How does an antibody grip a helix that mixes greasy and charged side chains? Our target, an archaeal DUF2073 domain-containing protein, presents such a helix, flanked by loops and strands. A binder must cover the hydrocarbon while leaving the polar groups with partners or water. Every structure and binding effect here is computed rather than measured.

Target: MKIEIISEKVTRRLSSSDKVRMIIERVKGKSILVLEERLRPEEQAELIKETMLEIDFRDFNGIEVVTLNGEKKGGKITVVAPSDIVEVTREGDMISLMYVAGCIK

Starting antibody Fv: VH: QVQLQESGPGLVKPSQTLSLSCTVSGGSISDSDYLWSWIRQYPGKGLEWIGYIYDGGRTNYNPSLKSRITISQHTSENQFSLKLNSVTVADTAVYYCARLNYDTKRGLDFAIWGQGTMVTVSS VL: QSVLTQPPSASGSPGQSVTISCTGTSSDGWIIVLISWYQHHPGKAPKLIISEASKRPSGVPDRFSGSKSGNTASLTVSGLQAEDEAEYYCSSIGLKGRAVFGGGTKLTVL

Folding the sequences together gives this model.
Amino acid sequence: MKIEIISEKVTRRLSSSDKVRMIIERVKGKSILVLEERLRPEEQAELIKETMLEIDFRDFNGIEVVTLNGEKKGGKITVVAPSDIVEVTREGDMISLMYVAGCIK
Amino acid sequence: QVQLQESGPGLVKPSQTLSLSCTVSGGSISDSDYLWSWIRQYPGKGLEWIGYIYDGGRTNYNPSLKSRITISQHTSENQFSLKLNSVTVADTAVYYCARLNYDTKRGLDFAIWGQGTMVTVSS
Amino acid sequence: QSVLTQPPSASGSPGQSVTISCTGTSSDGWIIVLISWYQHHPGKAPKLIISEASKRPSGVPDRFSGSKSGNTASLTVSGLQAEDEAEYYCSSIGLKGRAVFGGGTKLTVL
Repeated sequence: MKIEIISEKVTRRLSSSDKVRMIIERVKGKSILVLEERLRPEEQAELIKETMLEIDFRDFNGIEVVTLNGEKKGGKITVVAPSDIVEVTREGDMISLMYVAGCIK
Repeated sequence: QVQLQESGPGLVKPSQTLSLSCTVSGGSISDSDYLWSWIRQYPGKGLEWIGYIYDGGRTNYNPSLKSRITISQHTSENQFSLKLNSVTVADTAVYYCARLNYDTKRGLDFAIWGQGTMVTVSS
Repeated sequence: QSVLTQPPSASGSPGQSVTISCTGTSSDGWIIVLISWYQHHPGKAPKLIISEASKRPSGVPDRFSGSKSGNTASLTVSGLQAEDEAEYYCSSIGLKGRAVFGGGTKLTVL
């Protein structure tokens, strides 16, 4: 399992569809992604639809996502994780990631 | 033109298994563009999604019911089924089968429903 | 305990407009991204009336409209008619491919 922090400079160069595809590929590959942005409304809709197409009861049960605003209006952070391995929760300004019970080998 | 119809017993005793079938007409249960779903409505209350089955026998279940649910495809009869184990009075509801779109070009919504079948759990 | 909150009831007179709200419990708005609305008359199958927050399926009268803002989706029924008396449910599918329904709103036509 990897944690990948992807700067806005990288994601700004991607089309919305390429960004959604990258997110799905990385999370299916069991990466936790940290993006320096909030996804746009059309990207949120596309991510839900494309994730639905990829769900496989043996391999991939969807995505956990939480967005946290950084300091004031800037520095937004979106954490995306495979839902069958990691539970992601938010308490105010803190994001917690916990292994799902029984997933650690 | 696609129609769904629920069938099964209307009365089930506590601790037994509730078994329902949904017959698909005017379309195919094997159509990979759709997910085949069960939804129920408690007396005087709202709707609750139970689960669905789709291409290759893949399933997704409501976590609150997951330990008691089995949804299966029966391709030769063009049907899909629900088994709910260890029922109690709390499982008394109208049970609907419904077809969910599975295509990024359309909404993710239940456009086609069966008429529903009432199931009472009682001694 | 529903993650989609609706008022339990709403009412209006014939010819008036009524708006029914559906609010997600999560503040980030993910739960209402792909909201659908269903009309349910007792004894009949539920009927899809709004898809993707604002799209009206073929055969649904244009007096039904949907919108969303922030973490709240809204269904508006204009030109209210007696046959609009029904239960109305919002519904969503999220990033785990699981569907949820709001608690429902009983619309009464006075």

HC and LC mark heavy- and light-chain residues, numbered sequentially along each chain; unprefixed residues belong to the target.

## HC Y54F/Y102R with LC L34Y

HC Y54 hydrogen-bonds to the I55 backbone, HC Y102 rests on L53, and LC L34 covers A45, I48 and K49. Does changing all three reduce predicted binding? Yes, it does.

HC R102 and LC Y34 gain hydrogen bonds to the M52 and A45 backbones, but HC F54, lacking a hydroxyl, merely leans on I55. Packing is also lost at M52, Q44 and L47, perhaps outweighing the new bonds. We cannot blame any single change.

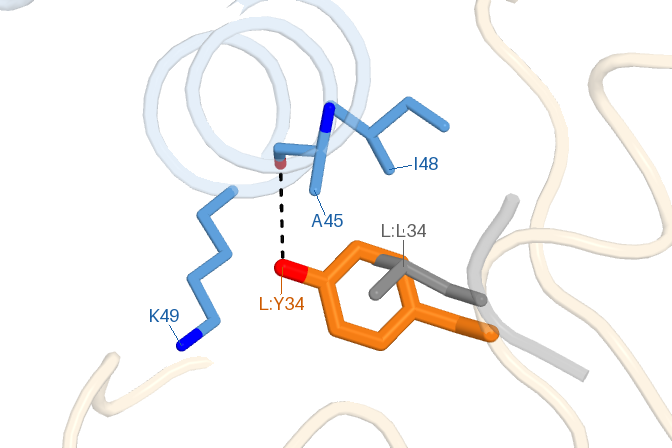
LC L34Y beside A45, I48 and K49, with the old side chain gray, the new one orange and target residues blue. In every panel, a dashed line is a polar contact in that particular model; a bond that most other predictions lack is treated as absent in the text.

## LC L95K

LC L95, in CDR-L3, nestles among L47, I48, I63 and V65, pairing its backbone with that of I63. What happens to predicted binding with lysine here? It gets far weaker.

The antibody adopts a different pose, with LC K95 just grazing E42. Burying a charge in that greasy pocket is probably too costly.

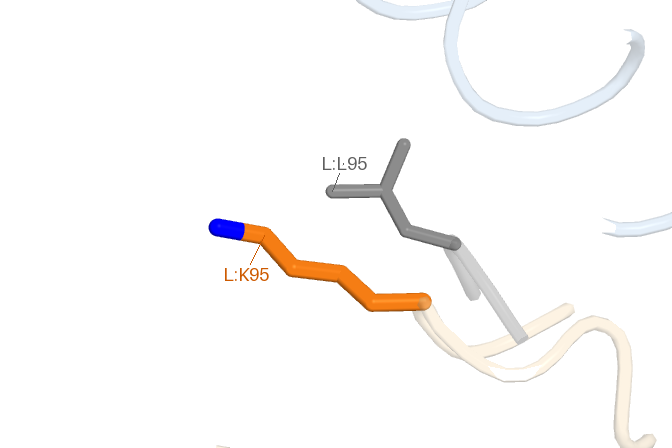
LC L95K with the models superimposed and no target residue near enough to draw.

## HC G57R

HC G57, in CDR-H2, has no steady target contact. Is HC G57R predicted to improve on the parent sequence? Yes, and it becomes the new parent.

The arginine finds no steady partner either, but HC Y54 now meets L53 and HC N60 meets I55. The benefit may be indirect, through how the loop sits.

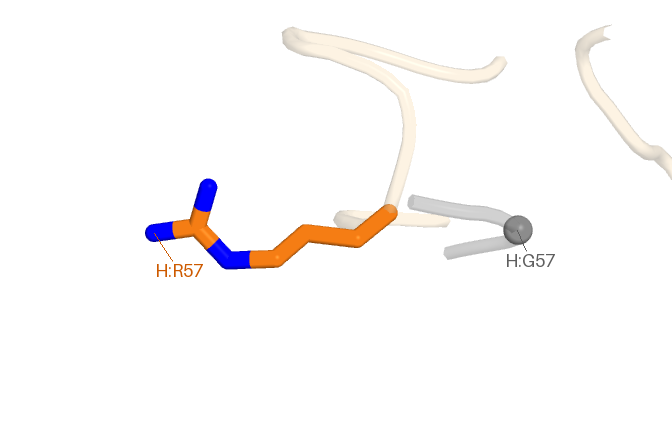
HC G57R, with no target residue near enough to draw.

## LC I93Y/G94F/L95W

LC I93 touches M52, LC G94 brushes I48, and LC L95 fills its pocket. Are three aromatics likely to make the binder stickier? No, likely far less sticky.

The pose shifts. LC Y93 and LC F94 settle around Q44 and A45, LC W95 has no steady contact, and the salt bridge from LC E52 to K49 breaks. Together, the rings seem too bulky.

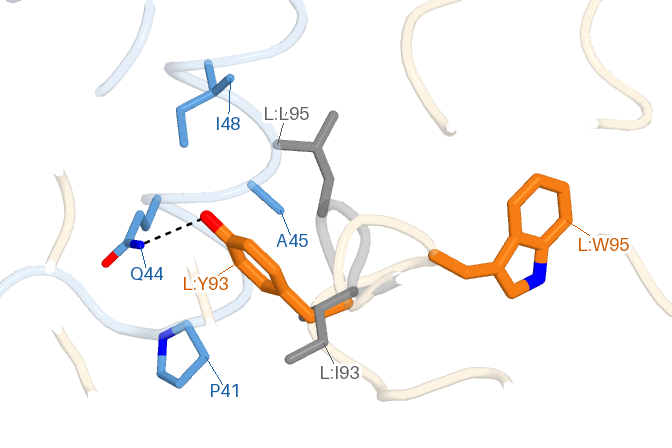
LC I93Y and LC L95W in superimposed models, with P41, Q44, A45 and I48.

## LC L95F

Here only the leucine against L47, I48, I63 and V65 changes, to phenylalanine. Should we expect a downgrade from the parent sequence? Yes, the prediction is a downgrade.

LC F95 keeps those contacts and the backbone bond, but LC W30 loses L39 and I48. The ring may crowd its neighbor.

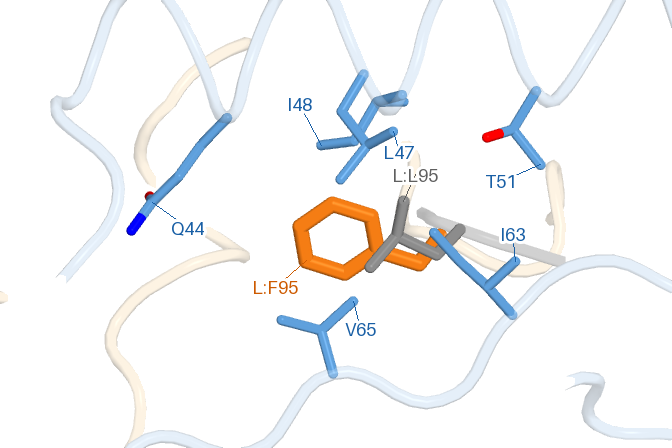
LC L95F among Q44, L47, I48, T51, I63 and V65.

## HC L35F with LC G29N/W30R

HC L35 sits on M52, LC G29 has no steady partner, and LC W30 spans L39, Q44, L47, I48 and V65. Do these changes make a better binder? No, it is predicted to be about the same, so the parent stays.

HC F35 reaches both M52 and L53, LC N29 remains unengaged, and LC R30 only skims T67. A heavy-chain gain could be masking a light-chain loss.

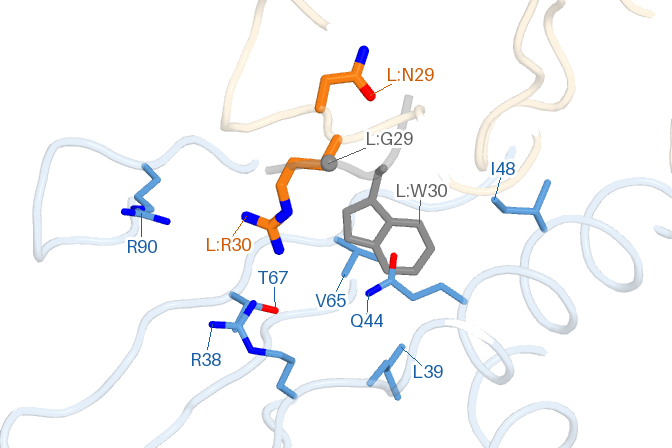
LC G29N/W30R near R38, L39, Q44, I48, V65, T67 and R90.

## LC W30H

Now only that CDR-L1 tryptophan, lying between L39 and V65, changes. Does histidine reduce predicted binding? Yes, sharply.

No reliable pose emerges. A smaller, more polar ring presumably covers the patch poorly, although the arginine variant shows that tryptophan can be lost when other positions change too.

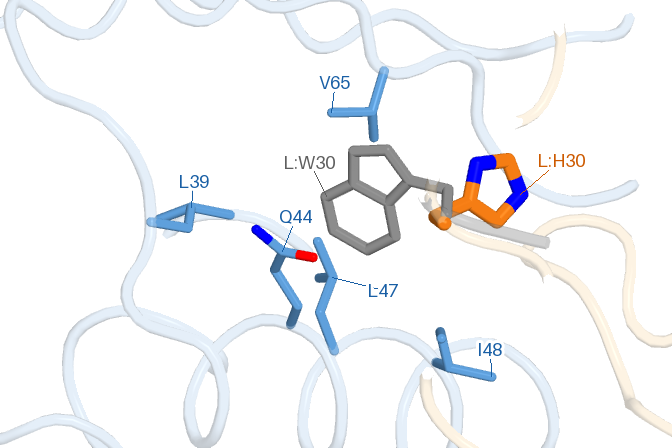
LC W30H with L39, Q44, L47, I48 and V65.

## LC I31D

LC I31 makes no lasting contact with the target. What happens if we go with aspartate? Predicted binding weakens.

LC D31 hardly reaches R38 and Q44. Backbone hydrogen bonds appear elsewhere, to F57, T67 and R38, yet LC W30 and LC V33 both let go of I48. That lost packing may matter more.

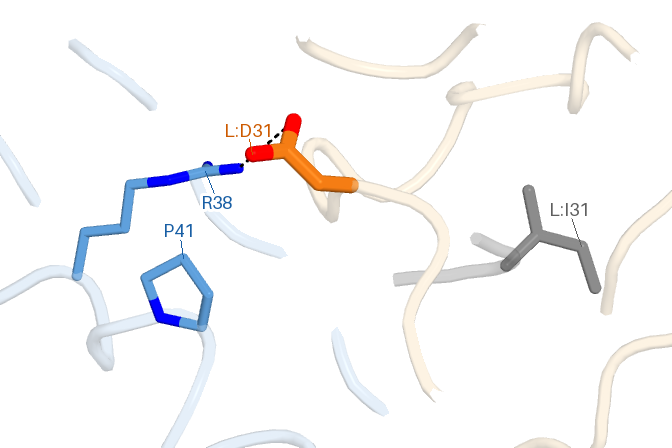
LC I31D in superimposed models, near R38 and P41.

## HC N60K

HC N60 lies against I55. Is lysine here predicted to be an improvement? No, a step backward.

HC K60 trades that contact for a hydrogen bond to N61, while HC R58 loses D56 and HC L100 loses M52. An exposed hydrogen bond, competing with water, probably repays little of this.

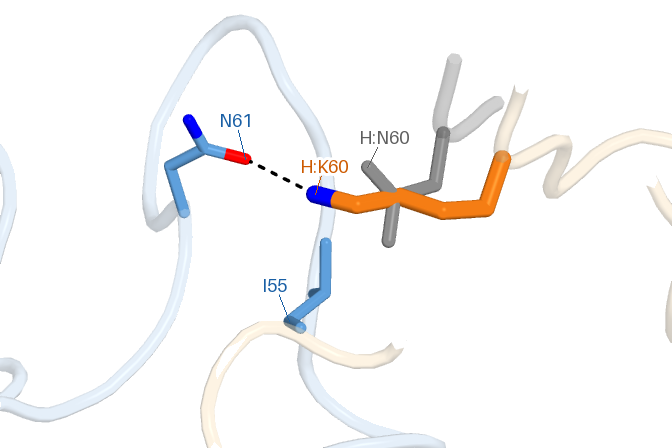
HC N60K with I55 and N61.

## HC L35F

HC L35, in CDR-H1, contacts M52. Is phenylalanine alone likely to make the binder stickier? Yes, likely stickier, and we carry it forward.

HC F35 still meets M52, and the LC D28 backbone gains a hydrogen bond to R38. A broad ring plausibly fits methionine's flexible, polarizable side chain better. This supports the idea that it offset a loss in the LC W30R variant.

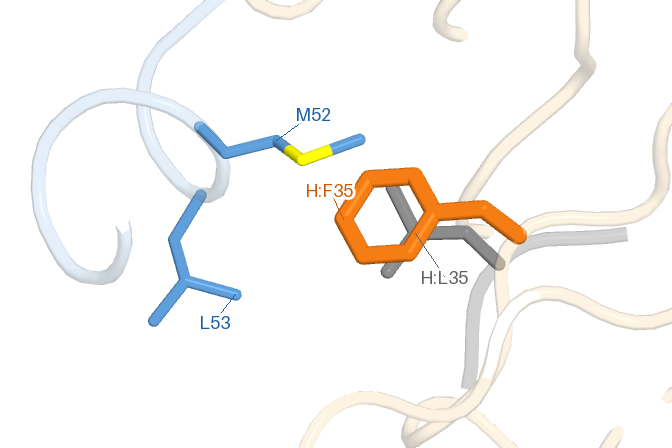
HC L35F beside M52 and L53.

## HC F35G with LC D28R/L34K

HC F35 covers M52, LC D28 hydrogen-bonds with R38 and T67, and LC L34 lies on A45, I48 and K49. Should this variant be considered a downgrade? Yes, a large predicted one.

The complex cannot be modelled with confidence. Glycine removes a packing surface, and the new positive charges would fall near R38 and K49. Any of these could contribute.

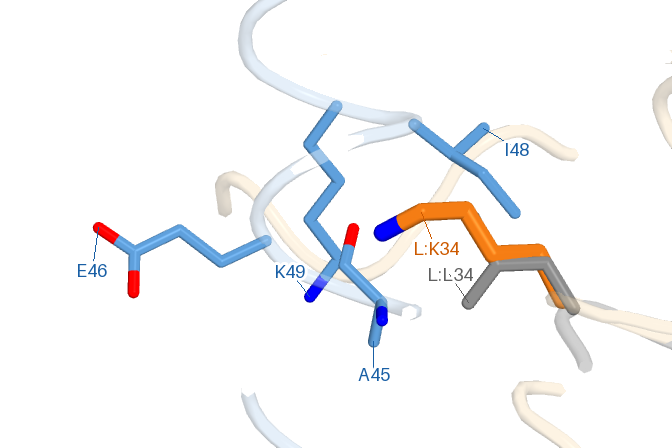
LC L34K laid onto the parent's pose, with A45, E46, I48 and K49.

## LC L95F with HC F35 in place

LC L95 still contacts L47, I48, I63 and V65. Does phenylalanine make this parent a better binder? No, the prediction is essentially unchanged, and leucine stays.

The ring adds Q44, and contacts form elsewhere with K49 and P41. However, LC W30 loses L39 and Q44, and HC L100 loses M52. In both backgrounds, the ring appears to compete with the tryptophan for room.

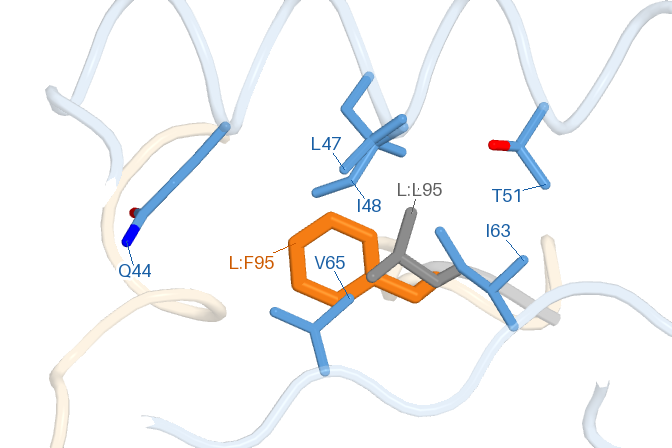
LC L95F surrounded by Q44, L47, I48, T51, I63 and V65.

## HC T59I with LC G29N/I31D

HC T59 pairs backbones with F57, while LC G29 and LC I31 lack steady contacts. Does this combination reduce predicted binding? No, it increases it, giving a new parent sequence.

HC I59 keeps the pairing, adds a backbone hydrogen bond to D56 and lies against F57. Other heavy-chain contacts form with L53, E54 and the target's R58. LC N29 only brushes R38, and LC D31 holds nothing steadily. Isoleucine against an aromatic ring is an appealing explanation, especially as LC I31D alone fared worse, but no variant isolates it.

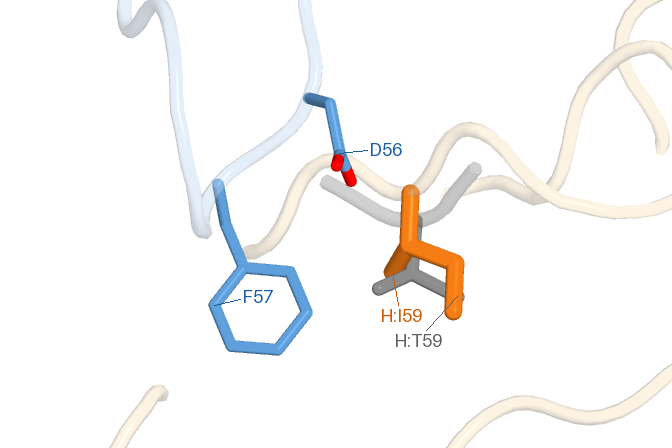
HC T59I beside D56 and F57.

## HC R58K

HC R58 now hydrogen-bonds to the L53 backbone and lies along E54 and D56. What happens with lysine? Predicted binding is roughly unchanged, so we keep arginine.

HC K58 retains the hydrogen bond and D56, losing only E54. Either long, positive side chain seems to suit this acidic stretch.

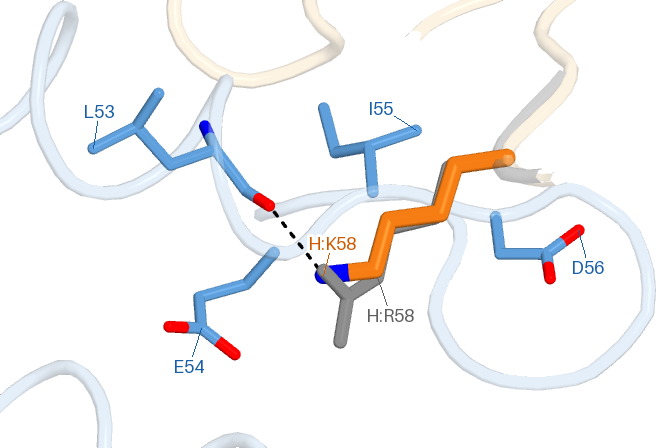
HC R58K with L53, E54, I55 and D56.

## LC L95H

Take the leucine among L47, I48, I63 and V65. Is histidine predicted to improve on it? No, it is a step backward.

LC H95 keeps the backbone pairing, adds a hydrogen bond to the I63 backbone and still touches V65, but abandons L47 and I48. The LC E52 salt bridge to K49 also goes, despite a few gains elsewhere. A polar ring probably serves this pocket less well than hydrocarbon.

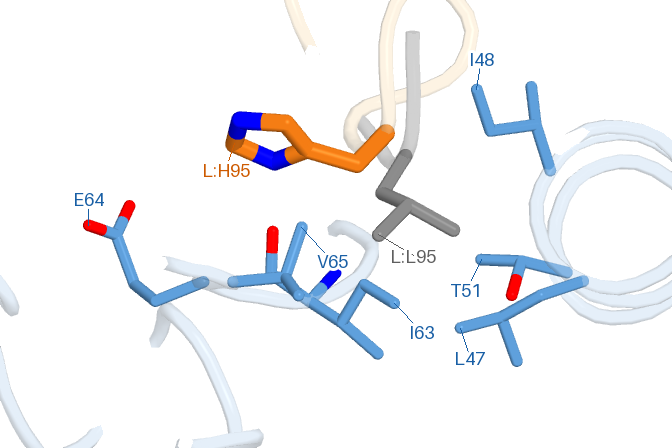
LC L95H among L47, I48, T51, I63, E64 and V65.

## What this target wants

The best design carries HC L35F/G57R/T59I and LC G29N/I31D. It is predicted to bind far better than the start, with a confidently modelled interface: VH: QVQLQESGPGLVKPSQTLSLSCTVSGGSISDSDYFWSWIRQYPGKGLEWIGYIYDGRRINYNPSLKSRITISQHTSENQFSLKLNSVTVADTAVYYCARLNYDTKRGLDFAIWGQGTMVTVSS VL: QSVLTQPPSASGSPGQSVTISCTGTSSDNWDIVLISWYQHHPGKAPKLIISEASKRPSGVPDRFSGSKSGNTASLTVSGLQAEDEAEYYCSSIGLKGRAVFGGGTKLTVL

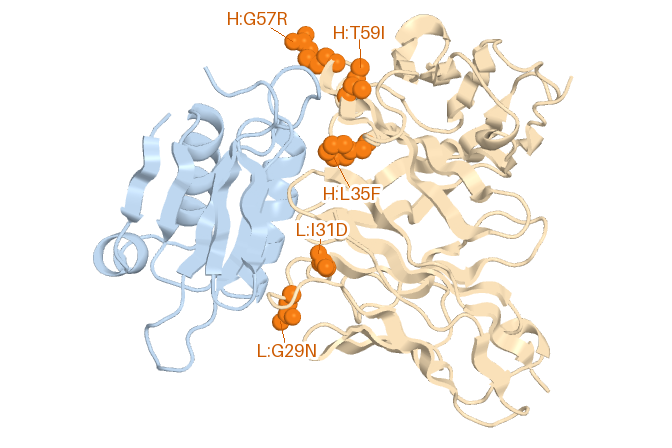
The final complex, target pale blue and binder pale orange, with changed side chains as orange spheres.

The predictions favor closely fitted hydrophobic cover for the helix and neighboring strand. Leucine suits LC 95, against L47, I48, I63 and V65, where phenylalanine at best ties. Tryptophan at LC 30 covers the adjoining patch, and phenylalanine at HC 35 covers M52 and L53.

Along the target's loop, they favor arginine over glycine at HC 57, arginine or lysine at HC 58, asparagine over lysine at HC 60 and, less certainly, isoleucine at HC 59. Salt bridges from LC E52 to K49 and LC K96 to E64 persist, though neither position was varied.

They disfavor charged or polar side chains at LC 95, histidine at LC 30, a cluster of bulky rings in CDR-L3, and hydrogen bonds gained at the expense of packing.